User: The target is aminopeptidase N from Pontibacterium.

Target sequence: MNATTCPTPSPLNDEAFISAFEDLSLSPELFDHKGHMRICWLYLNRYSLDIALQRTCDGIQSYATSLGATDKFDYPLTAAFVRIMSQRVDADTTANWATFLDQNKDLVDDAKGVIRQYDATLVK

Starting nanobody, numbered sequentially along the chain: DVQLVESGGGLVQPGGSLRLSCAASESIFSLFYMAWYRQGPGEQRELVAVISPSGGTAYADSVKGRFTISRDNAKNMVYLLMSNLRPEDTAVYYCNRLNGGPWGQGTQVTVSS

Co-folded model of the target and the binder:
Amino acid sequence: MNATTCPTPSPLNDEAFISAFEDLSLSPELFDHKGHMRICWLYLNRYSLDIALQRTCDGIQSYATSLGATDKFDYPLTAAFVRIMSQRVDADTTANWATFLDQNKDLVDDAKGVIRQYDATLVK
Amino acid sequence: DVQLVESGGGLVQPGGSLRLSCAASESIFSLFYMAWYRQGPGEQRELVAVISPSGGTAYADSVKGRFTISRDNAKNMVYLLMSNLRPEDTAVYYCNRLNGGPWGQGTQVTVSS
């Protein structure tokens, strides 16, 4: 028997993660910086850049709206992040999330620094 | 080309209800986050509600609990059910893709006693 009455959030598989994000029900604990990277990575591996960019930016904006945090959403910054991620995804043929994180620690640890080198006007 | 036709506006008393409709011509409608915006007299257009491709919804704080956005992907329709309307809800209402354009004509909602 593996039933628990009040489980802590467990890691979601890819389809469940996308579904919860698009439902706007994804727990904030699962949508930290790595969560933002993960949804972007998932879309880039499933769609063209144009669609992935729209889904990521609109989804993050909608998620921020659901939490009453609309002013914290920055479309140009987010779009640049998606474009950087696209370059990294195009360079990596494994399509494995854990491997992607390991190979892109600069994005994990200092995304603003990476974005600043891409376009300094986007980061203060 | 995406064409958006808003309808269902009108004059209503405070506390009343209206249901707005948005017909979209775009065959890939189901791929987009769709939204309702509004623009009151002398104001900037503001986001009111958003609905994800799969039906997840979010609302501006000013309308939470009173407005309900919904969509019918088979008919390329988006709806806004507005309840308990207040004079400050008076505006031209627009639907669009989230962060999209161009804009339709909108539909006027006037809440007045």

Reply: All structures and changes in binding described here come from prediction, not measurement.

User: What does I28->D do? The nanobody's I28, in CDR1, has no lasting contact with the target.

Reply: Predicted affinity increases, and this mutant becomes the parent sequence. D28 makes no lasting contact either, so the contacts don't explain the gain.

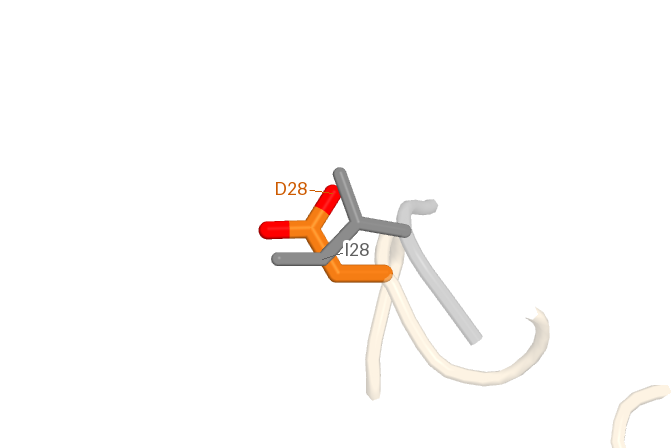
I28->D, with no target residue near enough to draw; close-ups show the old side chain in gray, the new in orange and target residues in blue. In every panel, a dashed line is a polar contact in that particular model; only those that persist from model to model count as bonds in the text.

User: And L31->Y + V50->L? In CDR1, L31 only grazes target R55, while V50 in CDR2 rests against target S62.

Reply: Predicted binding is essentially unchanged, so the parent sequence stays. Y31 still only grazes R55, and L50 reaches target T65 as well as S62. There seems to be room for these larger side chains, but little to gain from them.

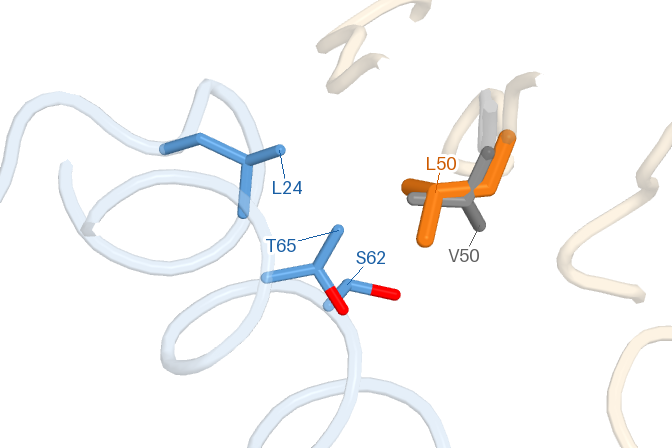
V50->L with target L24, S62 and T65.

User: Next is F32->L + N99->R. F32 in CDR1 brushes target Q54. N99 in CDR3 hydrogen-bonds to target D58 and Q61 and lies against target Y75.

Reply: This pair is expected to reduce affinity and is dropped. L32 still brushes Q54. R99 forms a salt bridge with D58 and stays against Y75, but the bond to Q61 is gone. A charge pair may be a poor trade for a short amide that bonds to both residues, though the two mutations aren't separated here.

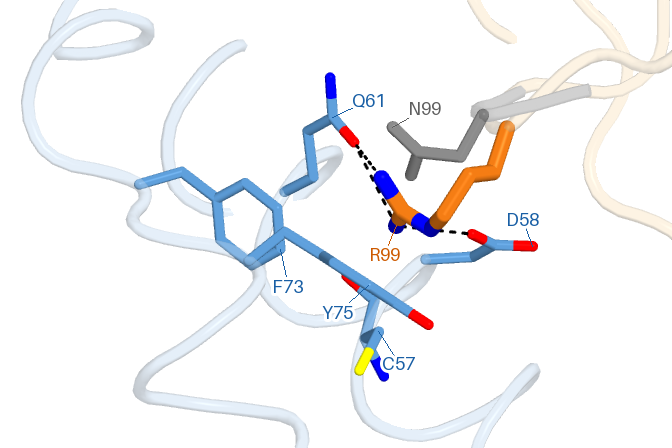
N99->R with target C57, D58, Q61, F73 and Y75.

User: What about V50->Q + N99->I? These replace the valine on target S62 and the asparagine bonded to target D58 and Q61.

Reply: Predicted affinity falls sharply, and the parent sequence stands. The mutant can't be placed reliably on the target, so there are no new contacts to read. Isoleucine cannot make asparagine's side-chain hydrogen bonds, and glutamine puts a polar group where a small hydrophobic one sat. Either could contribute.

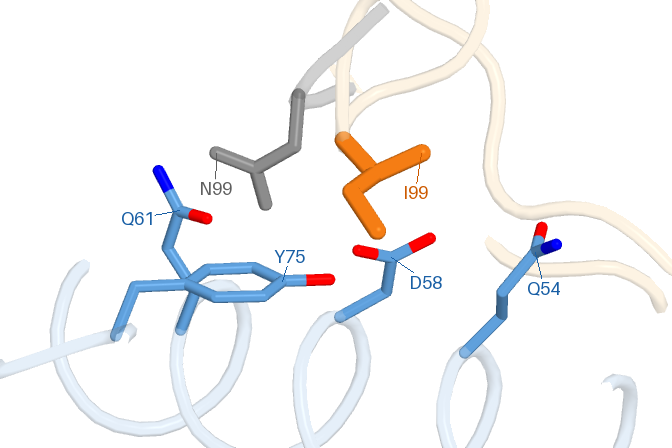
N99->I with target Q54, D58, Q61 and Y75.

User: How does T57->W + L98->K fare? T57 in CDR2 lightly touches target L24, and L98 in CDR3 sits against target D58 and Q61.

Reply: It is predicted to be severely damaging and isn't kept. Again no dependable binding orientation emerges. Lysine might look like a partner for D58, but it gives up leucine's branched hydrophobic shape, while tryptophan adds much bulk at 57. The result can't be assigned to one of them.

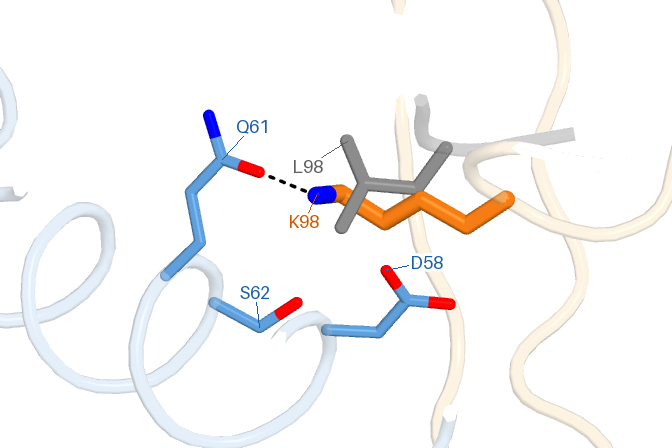
L98->K with target D58, Q61 and S62.

User: Now Y33->T + Y59->S. The CDR1 ring of Y33 covers target D58, G59 and S62, whereas Y59 in CDR2 just skims target T65.

Reply: Predicted binding is reduced, so neither mutation is retained. T33 reaches only D58, and S59 still skims T65. Glycine has no side chain, so target G59 leaves a flat spot on the helix that a ring can cover. Losing that cover is the likelier cause, although position 59 of the nanobody changes too.

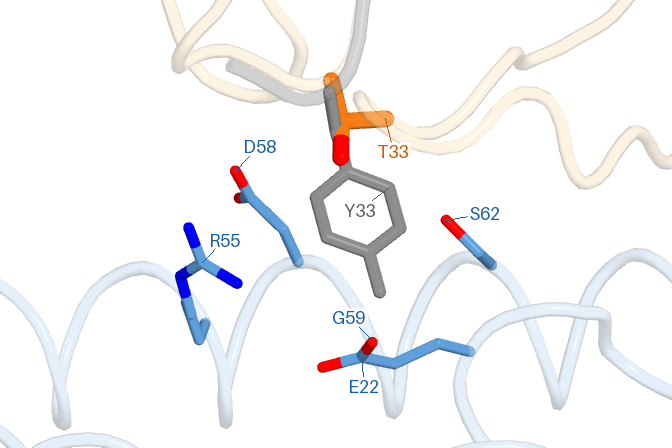
Y33->T with target E22, R55, D58, G59 and S62.

User: What happens with L98->H alone, replacing the leucine against target D58 and Q61?

Reply: Predicted affinity decreases steeply, and L98 stays. H98 keeps the contact with Q61 but loses D58. Elsewhere, the nanobody's S52 settles against target E22, S54 hydrogen-bonds to that glutamate, and P53 meets target R55, yet these don't compensate. As a single mutation, this shows that position 98 matters, probably because leucine fits the helix surface better than a flat, polar ring.

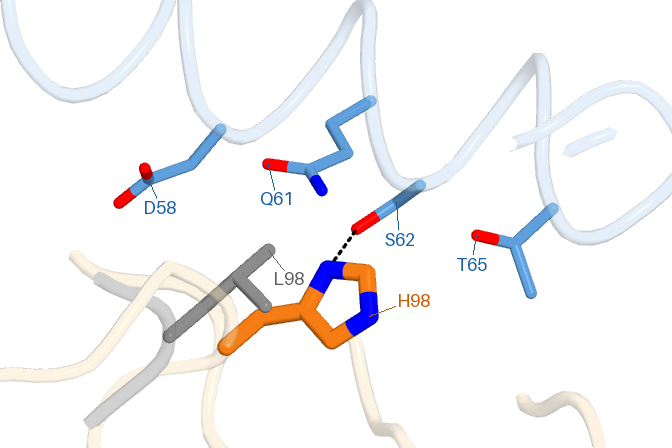
L98->H with target D58, Q61, S62 and T65.

User: And S54->T + T57->S? Both are in CDR2, where S54 grazes target E22 and T57 grazes target L24.

Reply: The pair is predicted to be advantageous and joins I28->D in the parent sequence. T54 lightly touches target D23 as well as E22, and S57 still grazes L24. In CDR3, R97 gains a hydrogen bond to target Q54. Both mutations keep a hydroxyl and merely add or remove a methyl, so a subtle adjustment of fit may be responsible, with neither singled out.

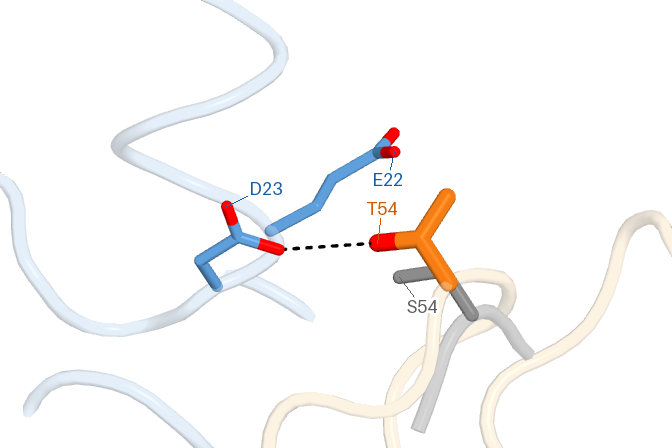
S54->T with target E22 and D23.

User: What of V50->I + N99->V? V50 leans on target S62, and N99 bonds to target D58 and Q61 beside Y75.

Reply: Predicted binding is greatly reduced, and the mutant is set aside. I50 touches target L24 instead of S62. V99 lies against Q61 and S62, without the hydrogen bonds or the Y75 contact, and the nanobody's R97 loses its bond to target Q54. Since a similar enlargement at 50 was tolerated earlier, suspicion falls mainly on the missing amide at 99.

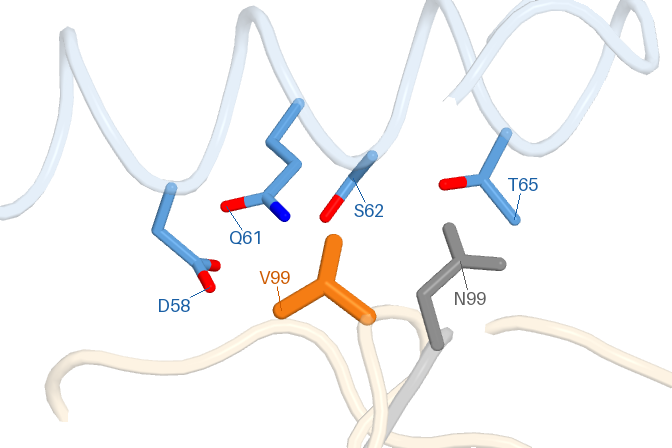
N99->V with target D58, Q61, S62 and T65, the old binder laid onto the new pose.

User: Next, A58->Y. The nanobody's A58, in CDR2, sits against target T65 and S66.

Reply: Predicted affinity falls, so alanine stays. Y58 touches target L24, S62 and T65 and hydrogen-bonds to S62, and the nanobody's L31 picks up target I51. However, the S66 contact is lost, and V50 no longer reaches S62. The large ring probably disturbs a close fit that a methyl group allows, despite its added contacts.

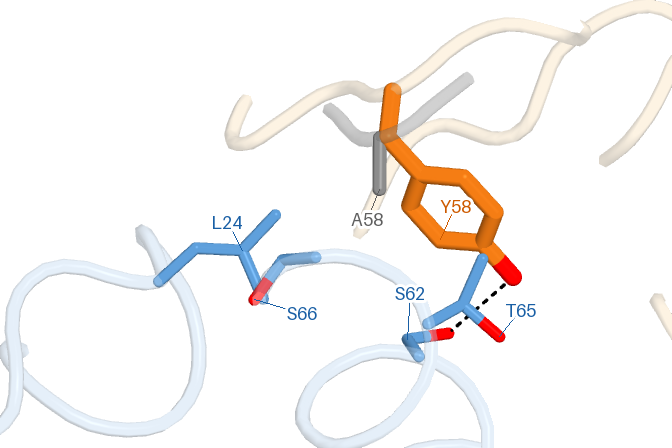
A58->Y with target L24, S62, T65 and S66.

User: How about P53->W + L98->K? P53 in CDR2 is in faint contact with target R55, and L98 rests on target D58 and Q61.

Reply: This is expected to reduce affinity drastically and isn't carried forward. The prediction finds no trustworthy arrangement for the complex. Both mutants carrying K98 behave this way, consistent with a need for leucine there, but each also introduces a bulky tryptophan in CDR2.

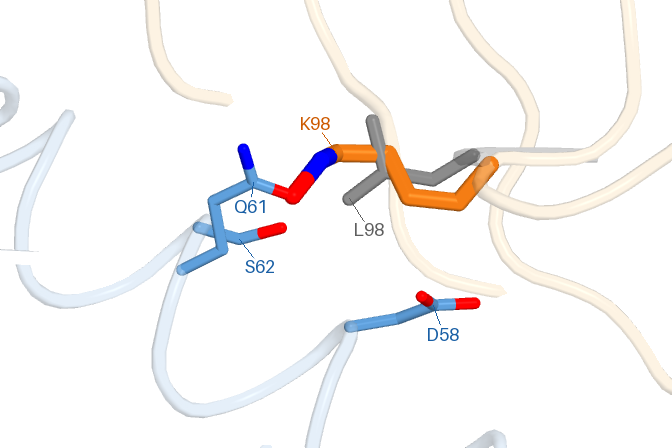
L98->K with target D58, Q61 and S62.

User: What does Y33->R + R97->S do? Y33 spans target D58, G59 and S62, and R97 hydrogen-bonds to target Q54.

Reply: Predicted affinity decreases greatly, leaving the parent sequence as it is. The placement is too uncertain to describe contacts. The mutant gives up both the ring over the helix and the long side chain that reaches Q54, and an arginine near D58 apparently doesn't make up for that.

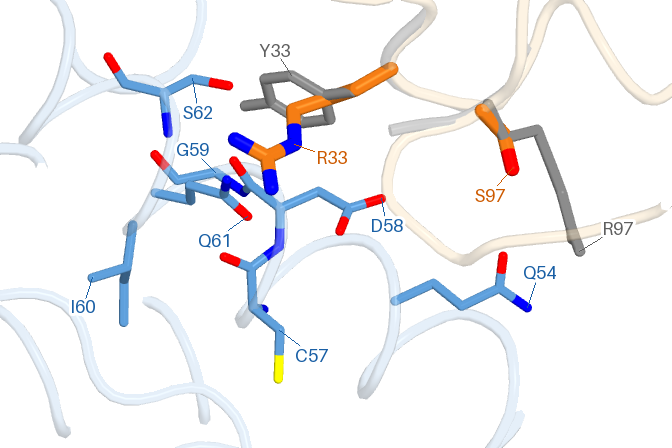
Y33->R + R97->S with target Q54, D58, G59, Q61 and S62, the mutant laid onto the earlier design's pose.

User: And P53->L + L98->Y? The proline skims target R55, and the leucine lies against target D58 and Q61.

Reply: Together they are predicted to be highly damaging, and both are discarded. L53 makes fuller contact with R55, and Y98 touches D58, Q61 and target S62, but the nanobody's R97 loses its bond to target Q54. A ring at 98 may displace CDR3, and removing proline may loosen CDR2.

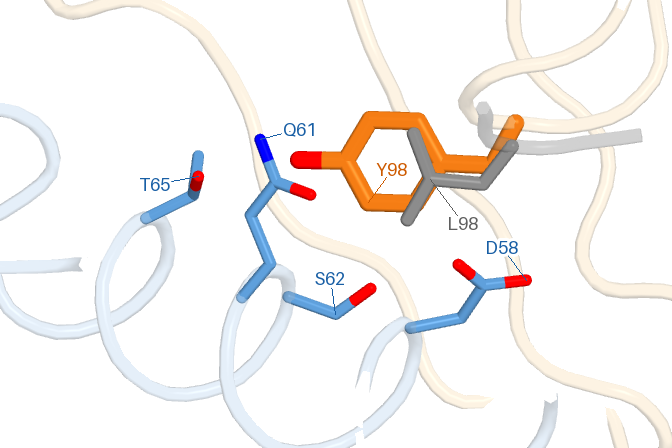
L98->Y with target D58, Q61, S62 and T65.

User: Now F32->E + A58->V. In this parent sequence F32 rests against target Q54, and A58 against target T65 and S66.

Reply: Predicted binding is reduced, and the pair is not adopted. E32 only brushes Q54. V58 keeps T65 and S66, but the nanobody's V50 loses target S62, as it did with tyrosine at 58. Even modest bulk there may hold CDR2 off the helix, though the loss of hydrophobic surface at 32 could also count.

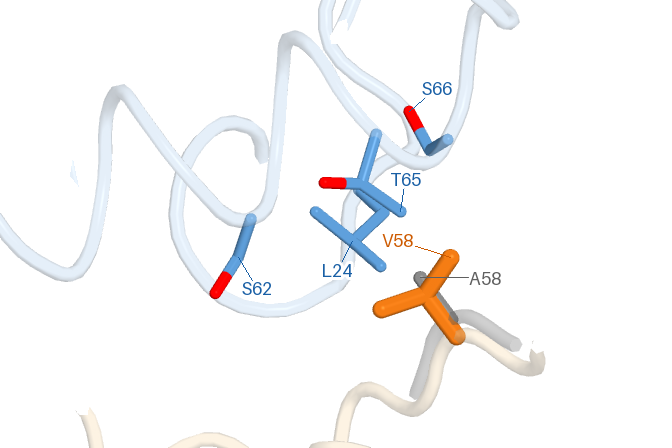
A58->V with target L24, S62, T65 and S66.

User: What about L98->Q + N99->I? Both old residues engage target D58 and Q61, L98 by packing and N99 by hydrogen bonds, and N99 also touches target Y75.

Reply: Predicted affinity falls, so the parent sequence is retained. The roles roughly swap: Q98 lies against D58 and hydrogen-bonds to its backbone and to Q61, while I99 nestles against target C57, F73 and Y75. The nanobody's Y33 also gains target R55. Restoring polar bonds may explain why the drop is milder than for other mutants at 98, but the predictions still prefer leucine followed by asparagine.

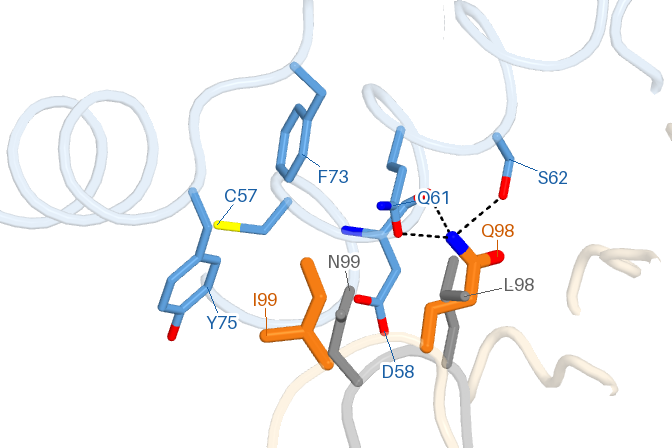
L98->Q + N99->I with target C57, D58, Q61, S62, F73 and Y75.

User: How does L31->R + A58->P turn out? L31 has a backbone hydrogen bond with target R55, and A58 touches target T65 and S66.

Reply: Predicted affinity drops sharply, and neither mutation is kept. The nanobody shifts on the target. R31 bonds to target Q54 instead of R55, and P58 touches target L24 and S62 along with T65 and S66. Nanobody V50 loses S62, and R97 loses Q54. Proline may distort the CDR2 backbone, or the new positive charge may sit poorly near R55.

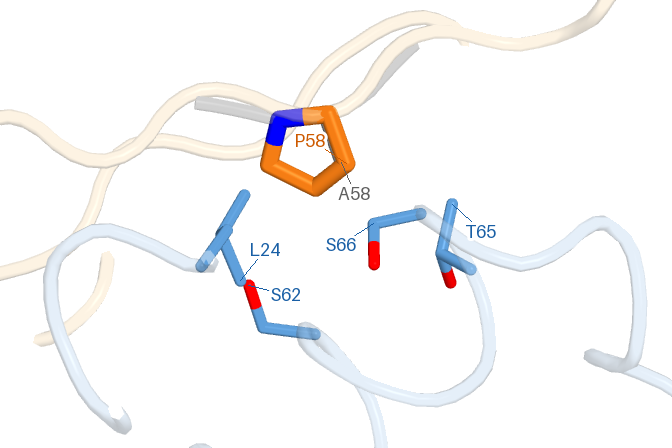
A58->P with target L24, S62, T65 and S66.

User: Next is F32->L + M34->R, both in CDR1. F32 lies against target Q54, and M34 has no persistent target contact.

Reply: This combination is expected to enhance affinity and becomes the parent sequence. L32 keeps the Q54 contact, and R34 has no persistent contact. The gains appear elsewhere: nanobody D28 meets target I51, Y33 extends to target R55, and T54 hydrogen-bonds to target E22. The loops may be seated better, though neither mutation can be credited alone. It also suggests that N99->R was the liability in the earlier F32->L mutant.

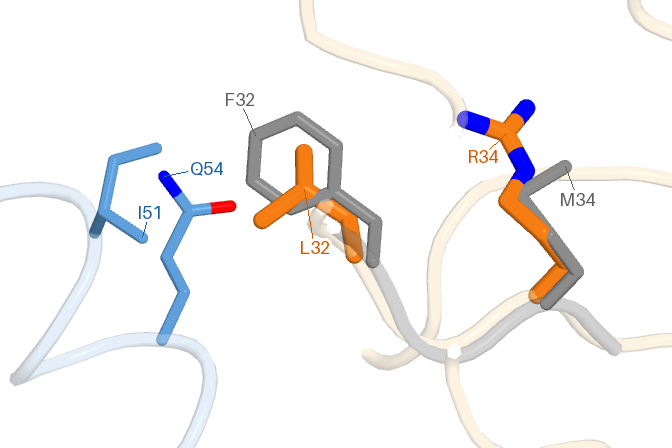
F32->L + M34->R with target I51 and Q54.

User: What does Y33->S do on its own? The tyrosine now covers target R55, D58, G59 and S62.

Reply: Predicted binding is much reduced, so serine is not kept. S33 hydrogen-bonds to D58 and S62, with a backbone bond to D58 as well. Nanobody L31 and L32 gain packing with target R55 and D58 respectively, and T54 bonds to the backbone of target E22. But the cover over G59 is gone, and nanobody D28, V50 and S52 lose their packing with target I51, S62 and E22. New hydrogen bonds apparently can't replace the ring's broad surface.

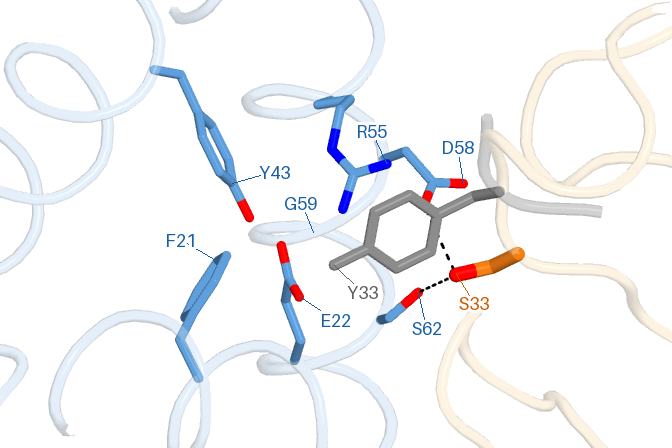
Y33->S with target E22, R55, D58, G59 and S62.

User: And Y33->F + S57->T? Y33 lies across target R55, D58, G59 and S62, and S57 grazes target L24.

Reply: Predicted affinity rises, and both mutations are carried forward. F33 covers the same residues, and T57, the starting residue restored, still grazes L24. The nanobody's R97 now packs against target Q54 and forms a salt bridge with target D58. The tyrosine hydroxyl therefore seems dispensable as long as the ring remains, although the gain belongs to the pair.

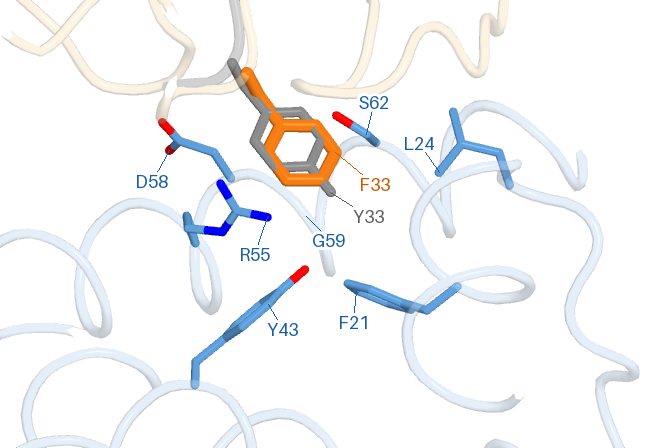
Y33->F with target F21, L24, Y43, R55, D58, G59 and S62.

User: Which design is best overall, and what does this target want from a binder?

Reply: That last mutant is the best, with a confidently modelled interface and predicted binding far better than at the start. Its net changes are I28->D + F32->L + Y33->F + M34->R + S54->T.

Final sequence: DVQLVESGGGLVQPGGSLRLSCAASESDFSLLFRAWYRQGPGEQRELVAVISPTGGTAYADSVKGRFTISRDNAKNMVYLLMSNLRPEDTAVYYCNRLNGGPWGQGTQVTVSS

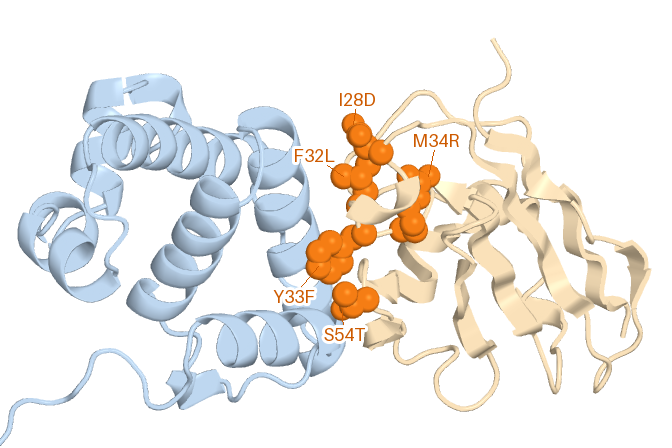
The whole final complex, with the target in pale blue, the nanobody in pale orange and side chains that differ from the start as orange spheres.

The predictions favor a binder that lies closely along the target helix from Q54 to S66. At nanobody position 33 they favor an aromatic ring over target G59 and its neighbors. In CDR3 they favor R97 reaching target Q54 and D58, a hydrophobic L98 against target D58 and Q61, and the N99 amide bonding to that same pair beside target Y75. The evidence is most direct at 33 and 98, since 97 and 99 change only alongside other positions.

In CDR2 they favor a small alanine at 58 against target T65 and S66, a modest hydrophobic residue at 50 on target S62, and small hydroxyl-bearing residues at 52 and 54 bonding to target E22. In CDR1, leucines at 31 and 32 sit by target I51 and Q54. D28 and R34 come with predicted gains that their own contacts don't readily explain.

The predictions argue against removing the ring at 33, enlarging 58, putting rings or polar side chains at 98, and trading the amide at 99 for a hydrophobic or charged group. Additional contacts are not favored when they come at the expense of this close fit.